How does a small helical protein grip a surface built largely of loops? The site on our target, a dinitrogenase iron-molybdenum cofactor biosynthesis protein from a Micrarchaeota archaeon, mixes glycines and prolines with hydrophobic side chains and positive charges. A binder has to cover the greasy parts while accommodating the polar groups beside them.

Here is the target: MKAIVPSQTPSMDSKLSPVFGRCPYFMLVEIEGGKVVGNTAVPNEAANQQGGAGVAAAQAAHDQGATTLIAGTVGPKAFSALESFGIEVYDSTSGTVQENVDAFLQGKLPKANPGSHAGFLKK

And here is the starting binder, 87 residues long: SNAAMEEALKDLEKFMKKQIKDKKKMKKMMKELDPDADVSKASTDKDFIKLIKKQVKKVRKKALKQPKDQRKAVVLQFKDHVADFFN

Structure prediction before any mutation:
């Protein structure tokens, strides 16, 4: 399986980006047998789009073959696109990309729902 | 300098003010994106302008928690979320 994670830098040691559609990078993490077997980083081409960045980022995740997104807030249109692509969304926690992937593999991240953008301004 | 972030915040405030004519949708958007906001008593344009300025201030605080080169992206992402309610 392949997970996609919004990141601030092109490294597994990066902090997650707080945003999905306009994040600077995506980490693509290959997972086999419950273990990370590879990773790559790609720049997010949607980051500077005038509008529709969330849906464009969802399309990019689909084109990369991702089946799982680990992210903070995801807007309702982006969430609908991810669902239509069969991409499951999991709520990220504080920490690095590596730490979030480890938490996902341990079953510690909650599955997101259509309201995952709720509380964008929550303290 | 935070010039790019501040320009995006000014554009965000202008965009949100254009949406005040649909007060019901404004309340729905504000409650969803900021559950701590009290929007129940807002009724006039002046009430909504005060709420908009409050939300813009919170967006600035969230953006300032990020590295300089990512601050504008936080503001634009919030604007995208707002636009989703009105498009």
């Amino acid at each position: 399986m392949k997970a996609i994670v919004p990141s601030q830098t092109p490294s597994m040691d990066s902090k997650l980006s707080p945003v999905f559609g306009r994040c600077p990078y995506f980490m693509l993490v290959e997972i086999e047998g419950g273990k990370v077997v590879g990773n790559t980083a790609v720049p997010n081409e949607a980051a500077n789009q005038q509008g529709g960045a969330g849906v464009a980022a969802a399309q990019a995740a689909h084109d990369q073959g991702a089946t799982t997104l680990i992210a903070g807030t995801v807007g309702p249109k982006a969430f609908s696109a991810l669902e239509s692509f069969g991409i499951e969304v999991y709520d990220s926690t504080s920490g690095t990309v590596q730490e979030n992937v480890d938490a996902f593999l341990q079953g510690k991240l909650p599955k997101a729902n259509p309201g995952s953008h709720a509380g964008f301004l929550k303290k | 300098s935070n010039a790019a972030m501040e320009e995006a915040l000014k554009d965000l405030e202008k965009f949100m003010k254009k949406q005040i004519k649909d007060k019901k949708k404004m309340k729905k958007m504000m409650k969803e994106l900021d559950p701590d906001a009290d929007v129940s008593k807002a009724s006039t344009d002046k009430d909504f302008i005060k709420l908009i300025k409050k939300q813009v201030k919170k967006v600035r605080k969230k953006a300032l928690k990020q590295p300089k080169d990512q601050r504008k992206a936080v503001v634009l992402q919030f604007k995208d979320h707002v636009a989703d309610f009105f498009n």

Every structure is computed, and every verdict on binding is a prediction drawn from a modelled interface, with nothing measured. We compare each mutant with the template, meaning the best design so far.

At the outset, the end of binder helix 2 lies against the backbone of target Gly119 to Leu121. Helix 3 meets target Phe120 and Leu121, while helix 4 reaches the target loop around Arg22.

## Positions 32 and 73

We begin with E32K and A73R together, and predicted binding is stronger. In helix 4, Ala73 only grazes target Arg22, whereas Arg73 hydrogen-bonds to its backbone and rests against both it and target Pro24. In helix 2, Lys32 gives up the glutamate's hydrogen bonds to target His117 and Gly119 and touches Ala118 instead. The longer reach at 73 is a plausible explanation, but we cannot apportion the credit. Both substitutions enter the template.

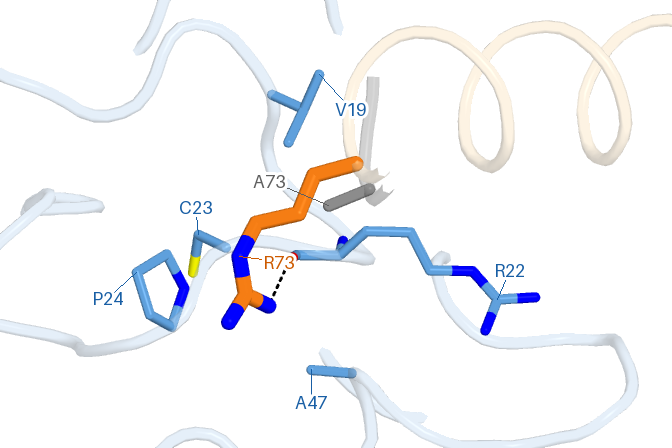
A73R, with the old side chain gray, the new one orange, and target residues including Arg22 and Pro24 blue. In every panel, a dashed line is a polar contact in that particular model; the text goes by what most predictions agree on, which may be fewer bonds.

## Position 81

H81W gives a poorer predicted binder. His81, in helix 4, hydrogen-bonds to the backbone of target Gly75 and touches Phe120. Tryptophan loses that bond and the Phe120 contact, lying against target Gly75, Pro76 and His117. The pose shifts, binder Leu33 loses its backbone bond to target Phe120, and binder Lys25 nears the like charge of target Lys77. The larger ring probably does not fit the original arrangement.

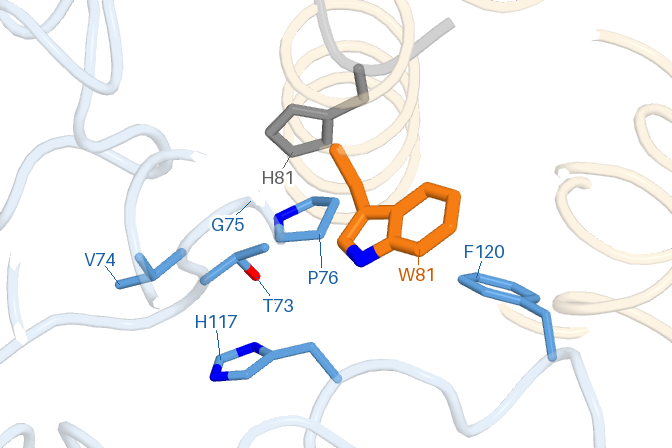
H81W with target Thr73 to Pro76, His117 and Phe120.

## Position 85

With F85Y, predicted binding is essentially unchanged. Neither ring makes a steady target contact from this end of helix 4, so the added hydroxyl has no evident partner.

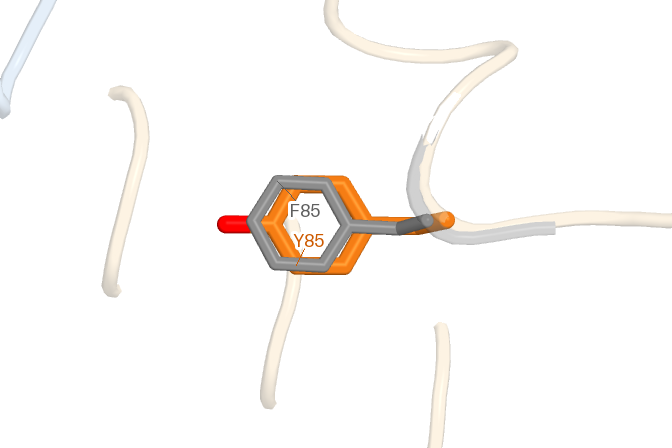
F85Y, with no target residue near enough to draw.

## Position 59

The modelled interface deteriorates with V59F. Val59, in helix 3, sits against target Leu121, while phenylalanine meets Phe120 instead. Binder Leu33 loses its backbone bonds to both residues, suggesting that the extra bulk displaces this stretch of target.

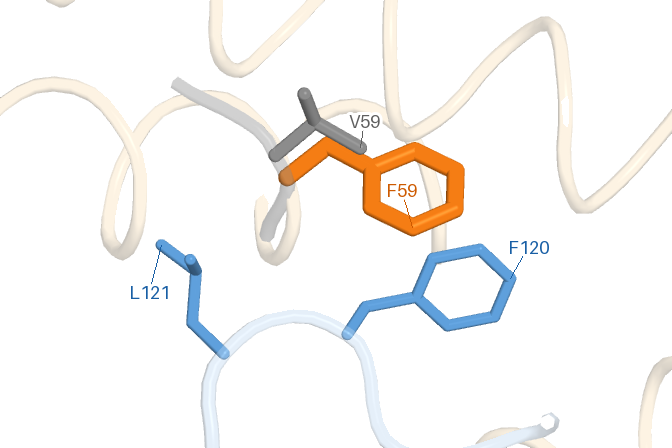
V59F beside target Phe120 and Leu121.

## Positions 62 and 77

Combining K62R and Q77K makes the mutant far less likely to bind, by the model, and no reliable pose emerges. In the template, Lys62 of helix 3 hydrogen-bonds to the backbone of target Phe120, and Gln77 of helix 4 to that of target Gly21 and Arg22. A lysine may suit that loop badly, though this pair cannot tell us which substitution is responsible.

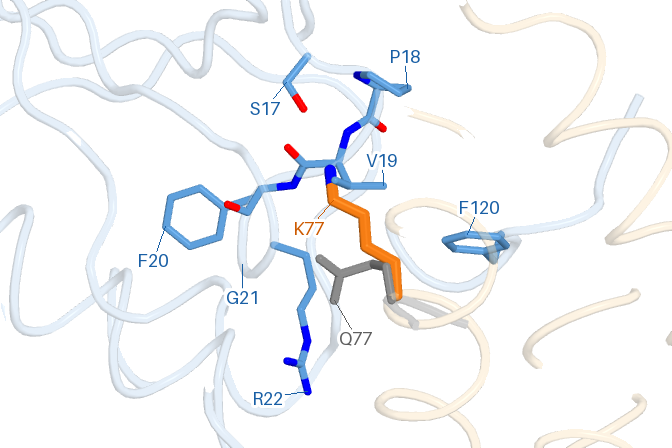
Q77K laid onto the template's pose, with target Ser17 to Arg22 and Phe120.

## Position 62

K62F leaves predicted binding about level. The ring keeps lysine's contact with target Phe120 but cannot make its hydrogen bond. Binder Leu33 loses its backbone bonds, while binder Arg73 gains target Val19 and Cys23, so gains and losses may cancel. We keep lysine.

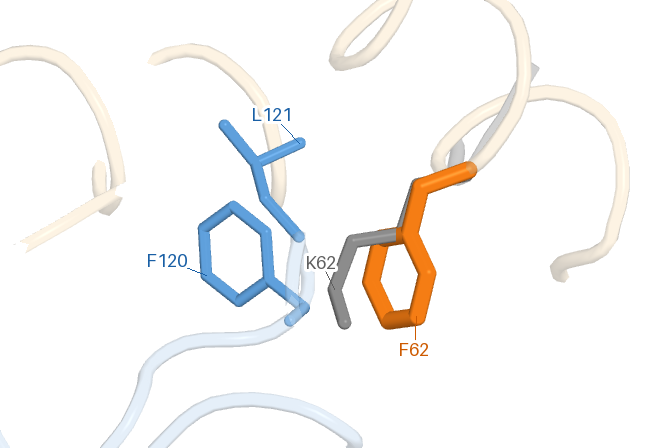
K62F next to target Phe120 and Leu121.

## Position 77

Q77I is predicted to destabilize the complex severely, leaving no dependable pose to inspect. Besides bonding to the loop backbone, Gln77 nestles against target Val19, Arg22 and Phe120. Isoleucine offers a greasy surface but no hydrogen-bonding group, which probably leaves that backbone unsatisfied.

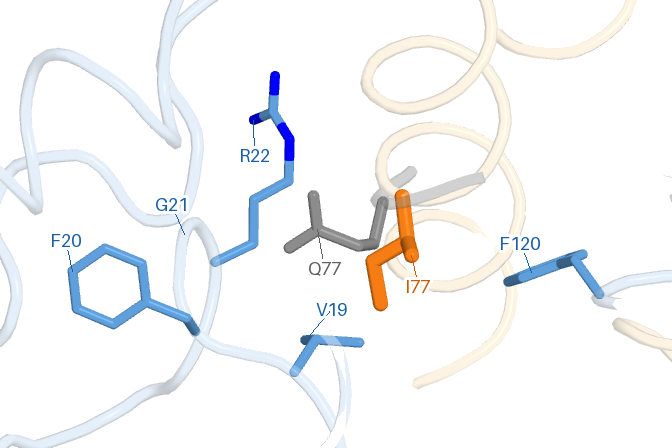
Q77I with target Val19 to Arg22 and Phe120.

## Position 59 again

Predicted binding is much weaker with V59R. The model cannot place this mutant with confidence, but a long, charged side chain seems a poor replacement for valine against target Leu121. Together with the phenylalanine result, this suggests a spot for something small and nonpolar.

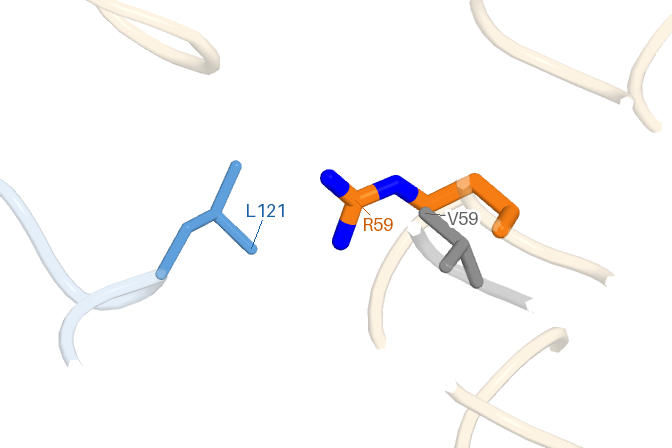
V59R beside target Leu121.

## Position 76

L76R makes little difference to the modelled interface. Leu76, in helix 4, leans on target Arg22. Arginine does too, adding a hydrogen bond to the backbone of target Gln49, but it brings positive charges together. Those effects may offset each other, and leucine stays.

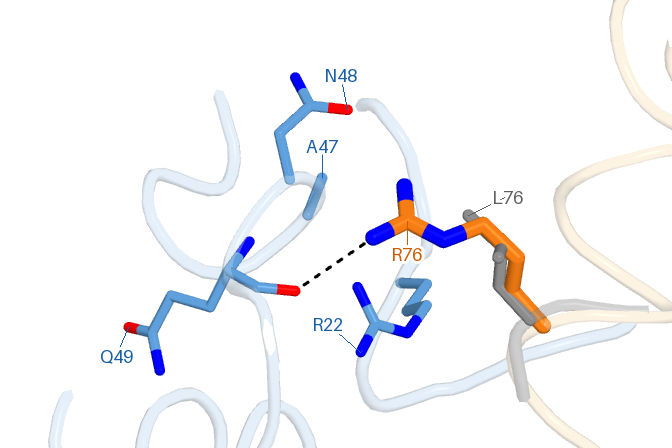
L76R with target Arg22 and Ala47 to Gln49.

## Position 70

With Q70M, the modelled interface improves. Early in helix 4, the template's Gln70 touches only target Gln8. Methionine keeps that contact and extends across target Ser17, Pro18 and Pro24. A flexible, nonpolar chain suits proline rings, which likely explains the gain, even though binder His81 loses its bond to target Gly75. Met70 joins the template.

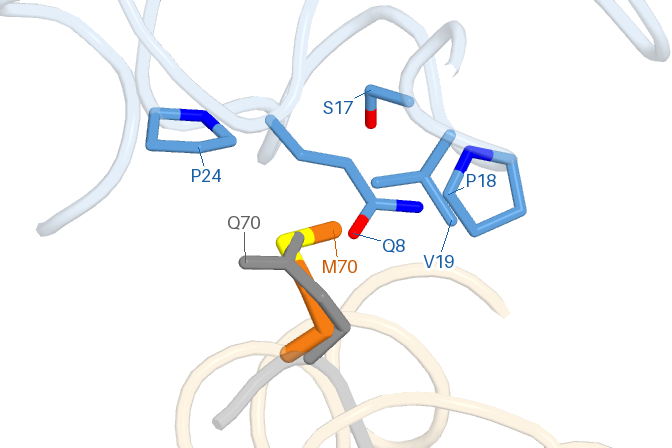
Q70M among target Gln8, Ser17, Pro18 and Pro24.

## Position 70 again

M70V yields a far poorer predicted binder. Of methionine's partners, valine retains only target Pro18, and binder Gln66 loses its hydrogen bond to target Gln8. Being hydrophobic is apparently insufficient here without the length to span the patch.

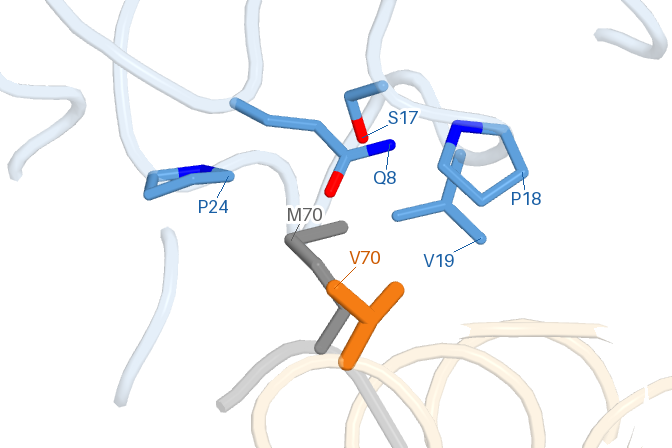
M70V among target Gln8, Ser17, Pro18 and Pro24.

## Position 33

After L33F, predicted binding hardly moves. This helix 2 residue bonds to target Phe120 and Leu121 through its backbone, which phenylalanine also does. The ring adds contacts with target His117 and Phe120 without clear benefit, so we retain leucine.

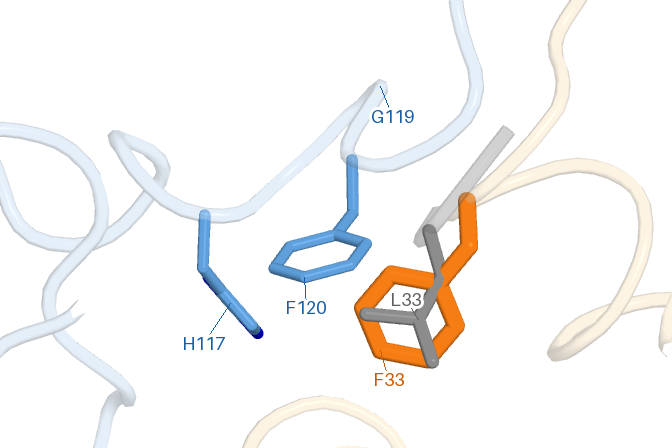
L33F near target His117, Gly119 and Phe120.

## Positions 62 and 73

Pairing K62I with R73E weakens predicted binding. Ile62 leaves target Phe120 for Leu121 and Lys123. Glu73 still touches target Arg22, but without arginine's backbone bond or its contact with target Pro24. Binder Gln77 also loses its bond to the Arg22 backbone. These lost bonds may matter, but neither substitution is isolated.

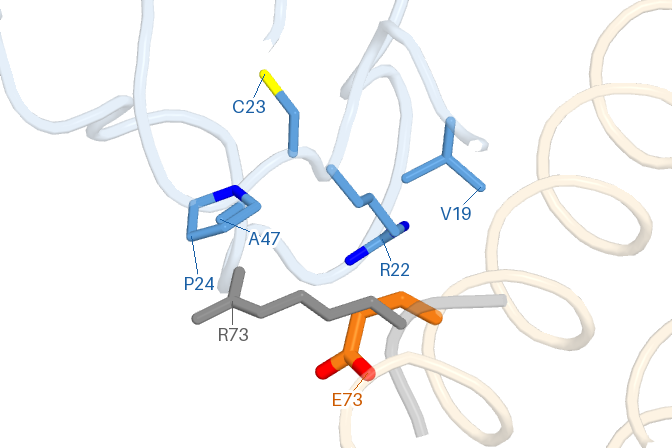
R73E with target Val19, Arg22, Cys23 and Pro24.

## Position 76 again

By the model, L76F is less likely to bind. Leucine and phenylalanine both lie against target Arg22, and the contacts do not explain the decline.

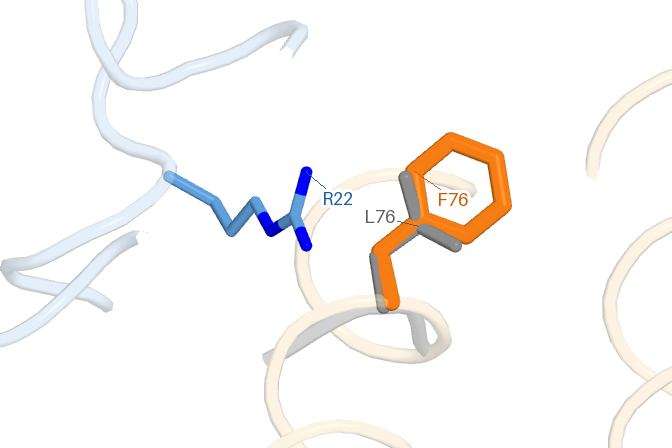
L76F beside target Arg22.

## Position 36

D36E is about as good a predicted binder as the template. From the loop after helix 2, either acid merely brushes target Lys123, so the extra length forms no salt bridge.

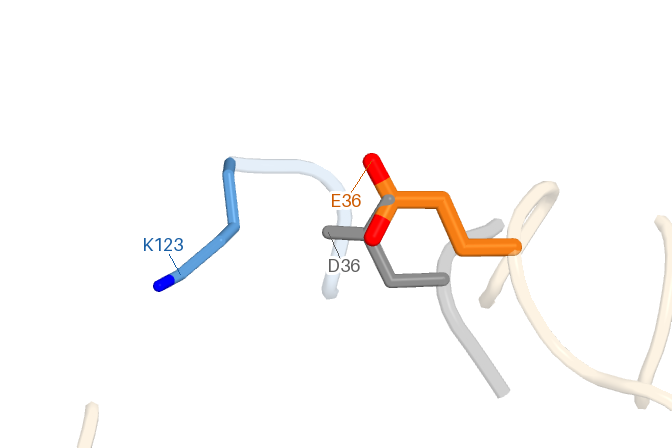
D36E near target Lys123.

## Position 77 again

Q77E is predicted to stabilize the complex greatly. Glutamate preserves glutamine's contacts with target Val19, Arg22 and Phe120 and its bonds to the Gly21 and Arg22 backbone. Why such a gain with the same partners? A carboxylate is a strong acceptor for backbone NH groups, and the positive Arg22 nearby may favor it further, though this is inference. Elsewhere, binder Lys32 and His81 gain hydrogen bonds to the backbone of target Pro114 and Gly75, respectively. We carry Glu77 forward.

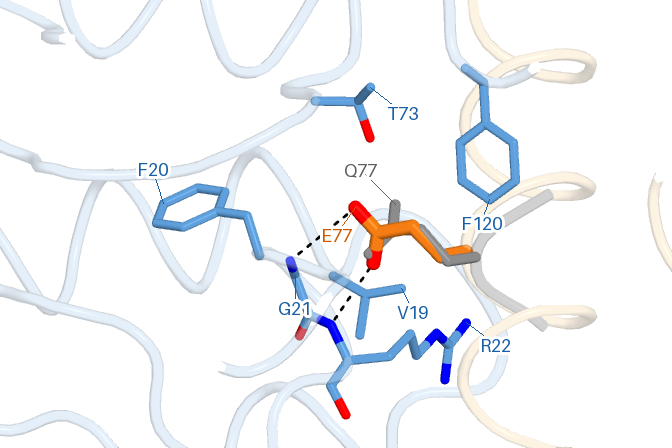
Q77E with target Val19 to Arg22, Thr73 and Phe120.

## Position 74

Predicted binding holds steady with V74I. Val74, in helix 4, touches target Phe120, and isoleucine reaches Pro18 and Val19 as well. The added contact brings no clear advantage, so valine remains.

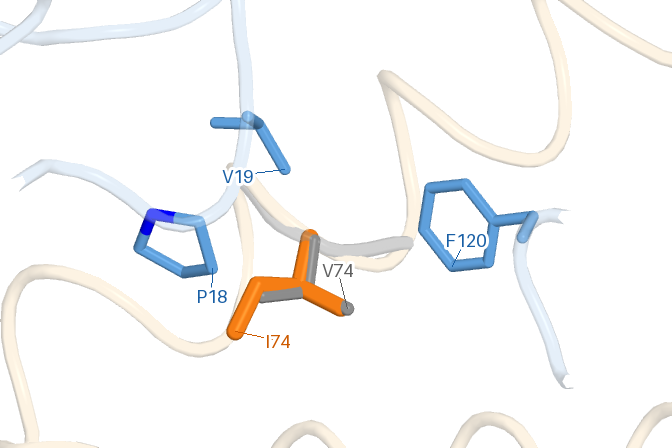
V74I with target Pro18, Val19 and Phe120.

## Another look at position 77

With E77L, the modelled interface deteriorates sharply, and no trustworthy pose is found. Leucine removes both the charge and the ability to bond to target Gly21 and Arg22. As with isoleucine, the likely lesson is that this loop needs a hydrogen-bond acceptor.

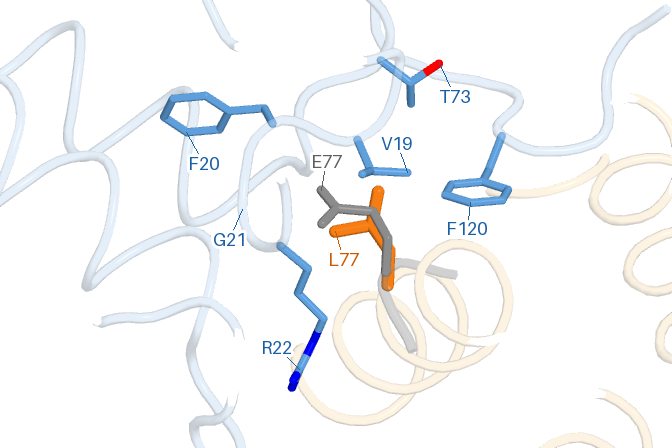
E77L with target Val19 to Arg22, Thr73 and Phe120.

## Position 32

K32R has no appreciable effect on predicted binding. Arginine trades lysine's hydrogen bond to the backbone of target Pro114 for contact with target Pro76, apparently an even exchange. Lysine stays.

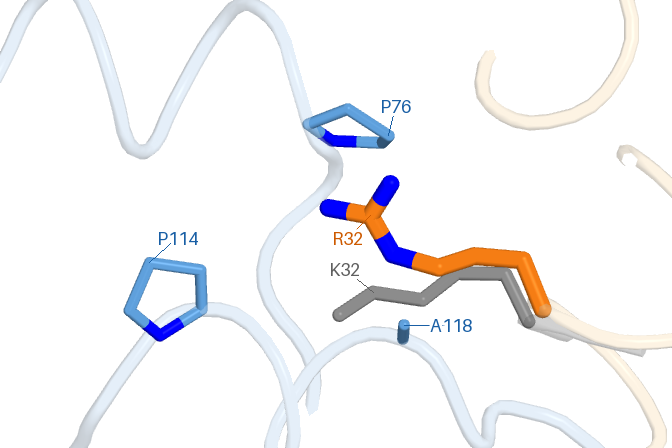
K32R with target Pro76, Pro114 and Ala118.

## What the target wants

The best design carries E32K, Q70M, A73R and Q77E. It is a far better predicted binder than the start, with a confidently modelled interface.

Its sequence is: SNAAMEEALKDLEKFMKKQIKDKKKMKKMMKKLDPDADVSKASTDKDFIKLIKKQVKKVRKKALKQPKDMRKRVVLEFKDHVADFFN

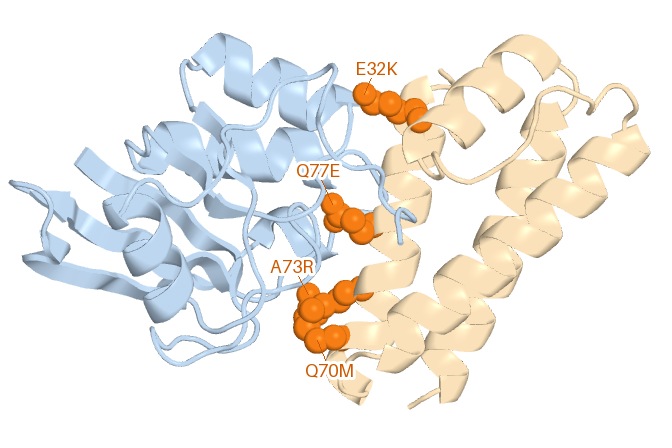
The final complex, with the target pale blue, the binder pale orange, and side chains that differ from the start as orange spheres.

The predictions favor a binder whose helix 4 meets the target loop from Ser17 to Pro24 with the right chemistry at each point. Binder position 77 wants a hydrogen-bond acceptor for the Gly21 and Arg22 backbone, with glutamate well ahead of glutamine. Position 70 wants a long, flexible, nonpolar chain across the prolines. Binder Arg73 and the salt bridge from Asp80 also engage target Arg22, although Arg73 is never tested alone and Asp80 is never varied.

Around target Phe120 and Leu121, the predictions favor a compact, nonpolar residue at binder position 59, alongside the backbone pairing of Leu33. They prefer histidine to tryptophan at 81, next to target Gly75.

They argue against aliphatic side chains at 77, a short one at 70, bulk or positive charge at 59, and phenylalanine at 76. The conservative substitutions at 32, 36, 74 and 85 change little, and an extra contact does not by itself make a better predicted binder.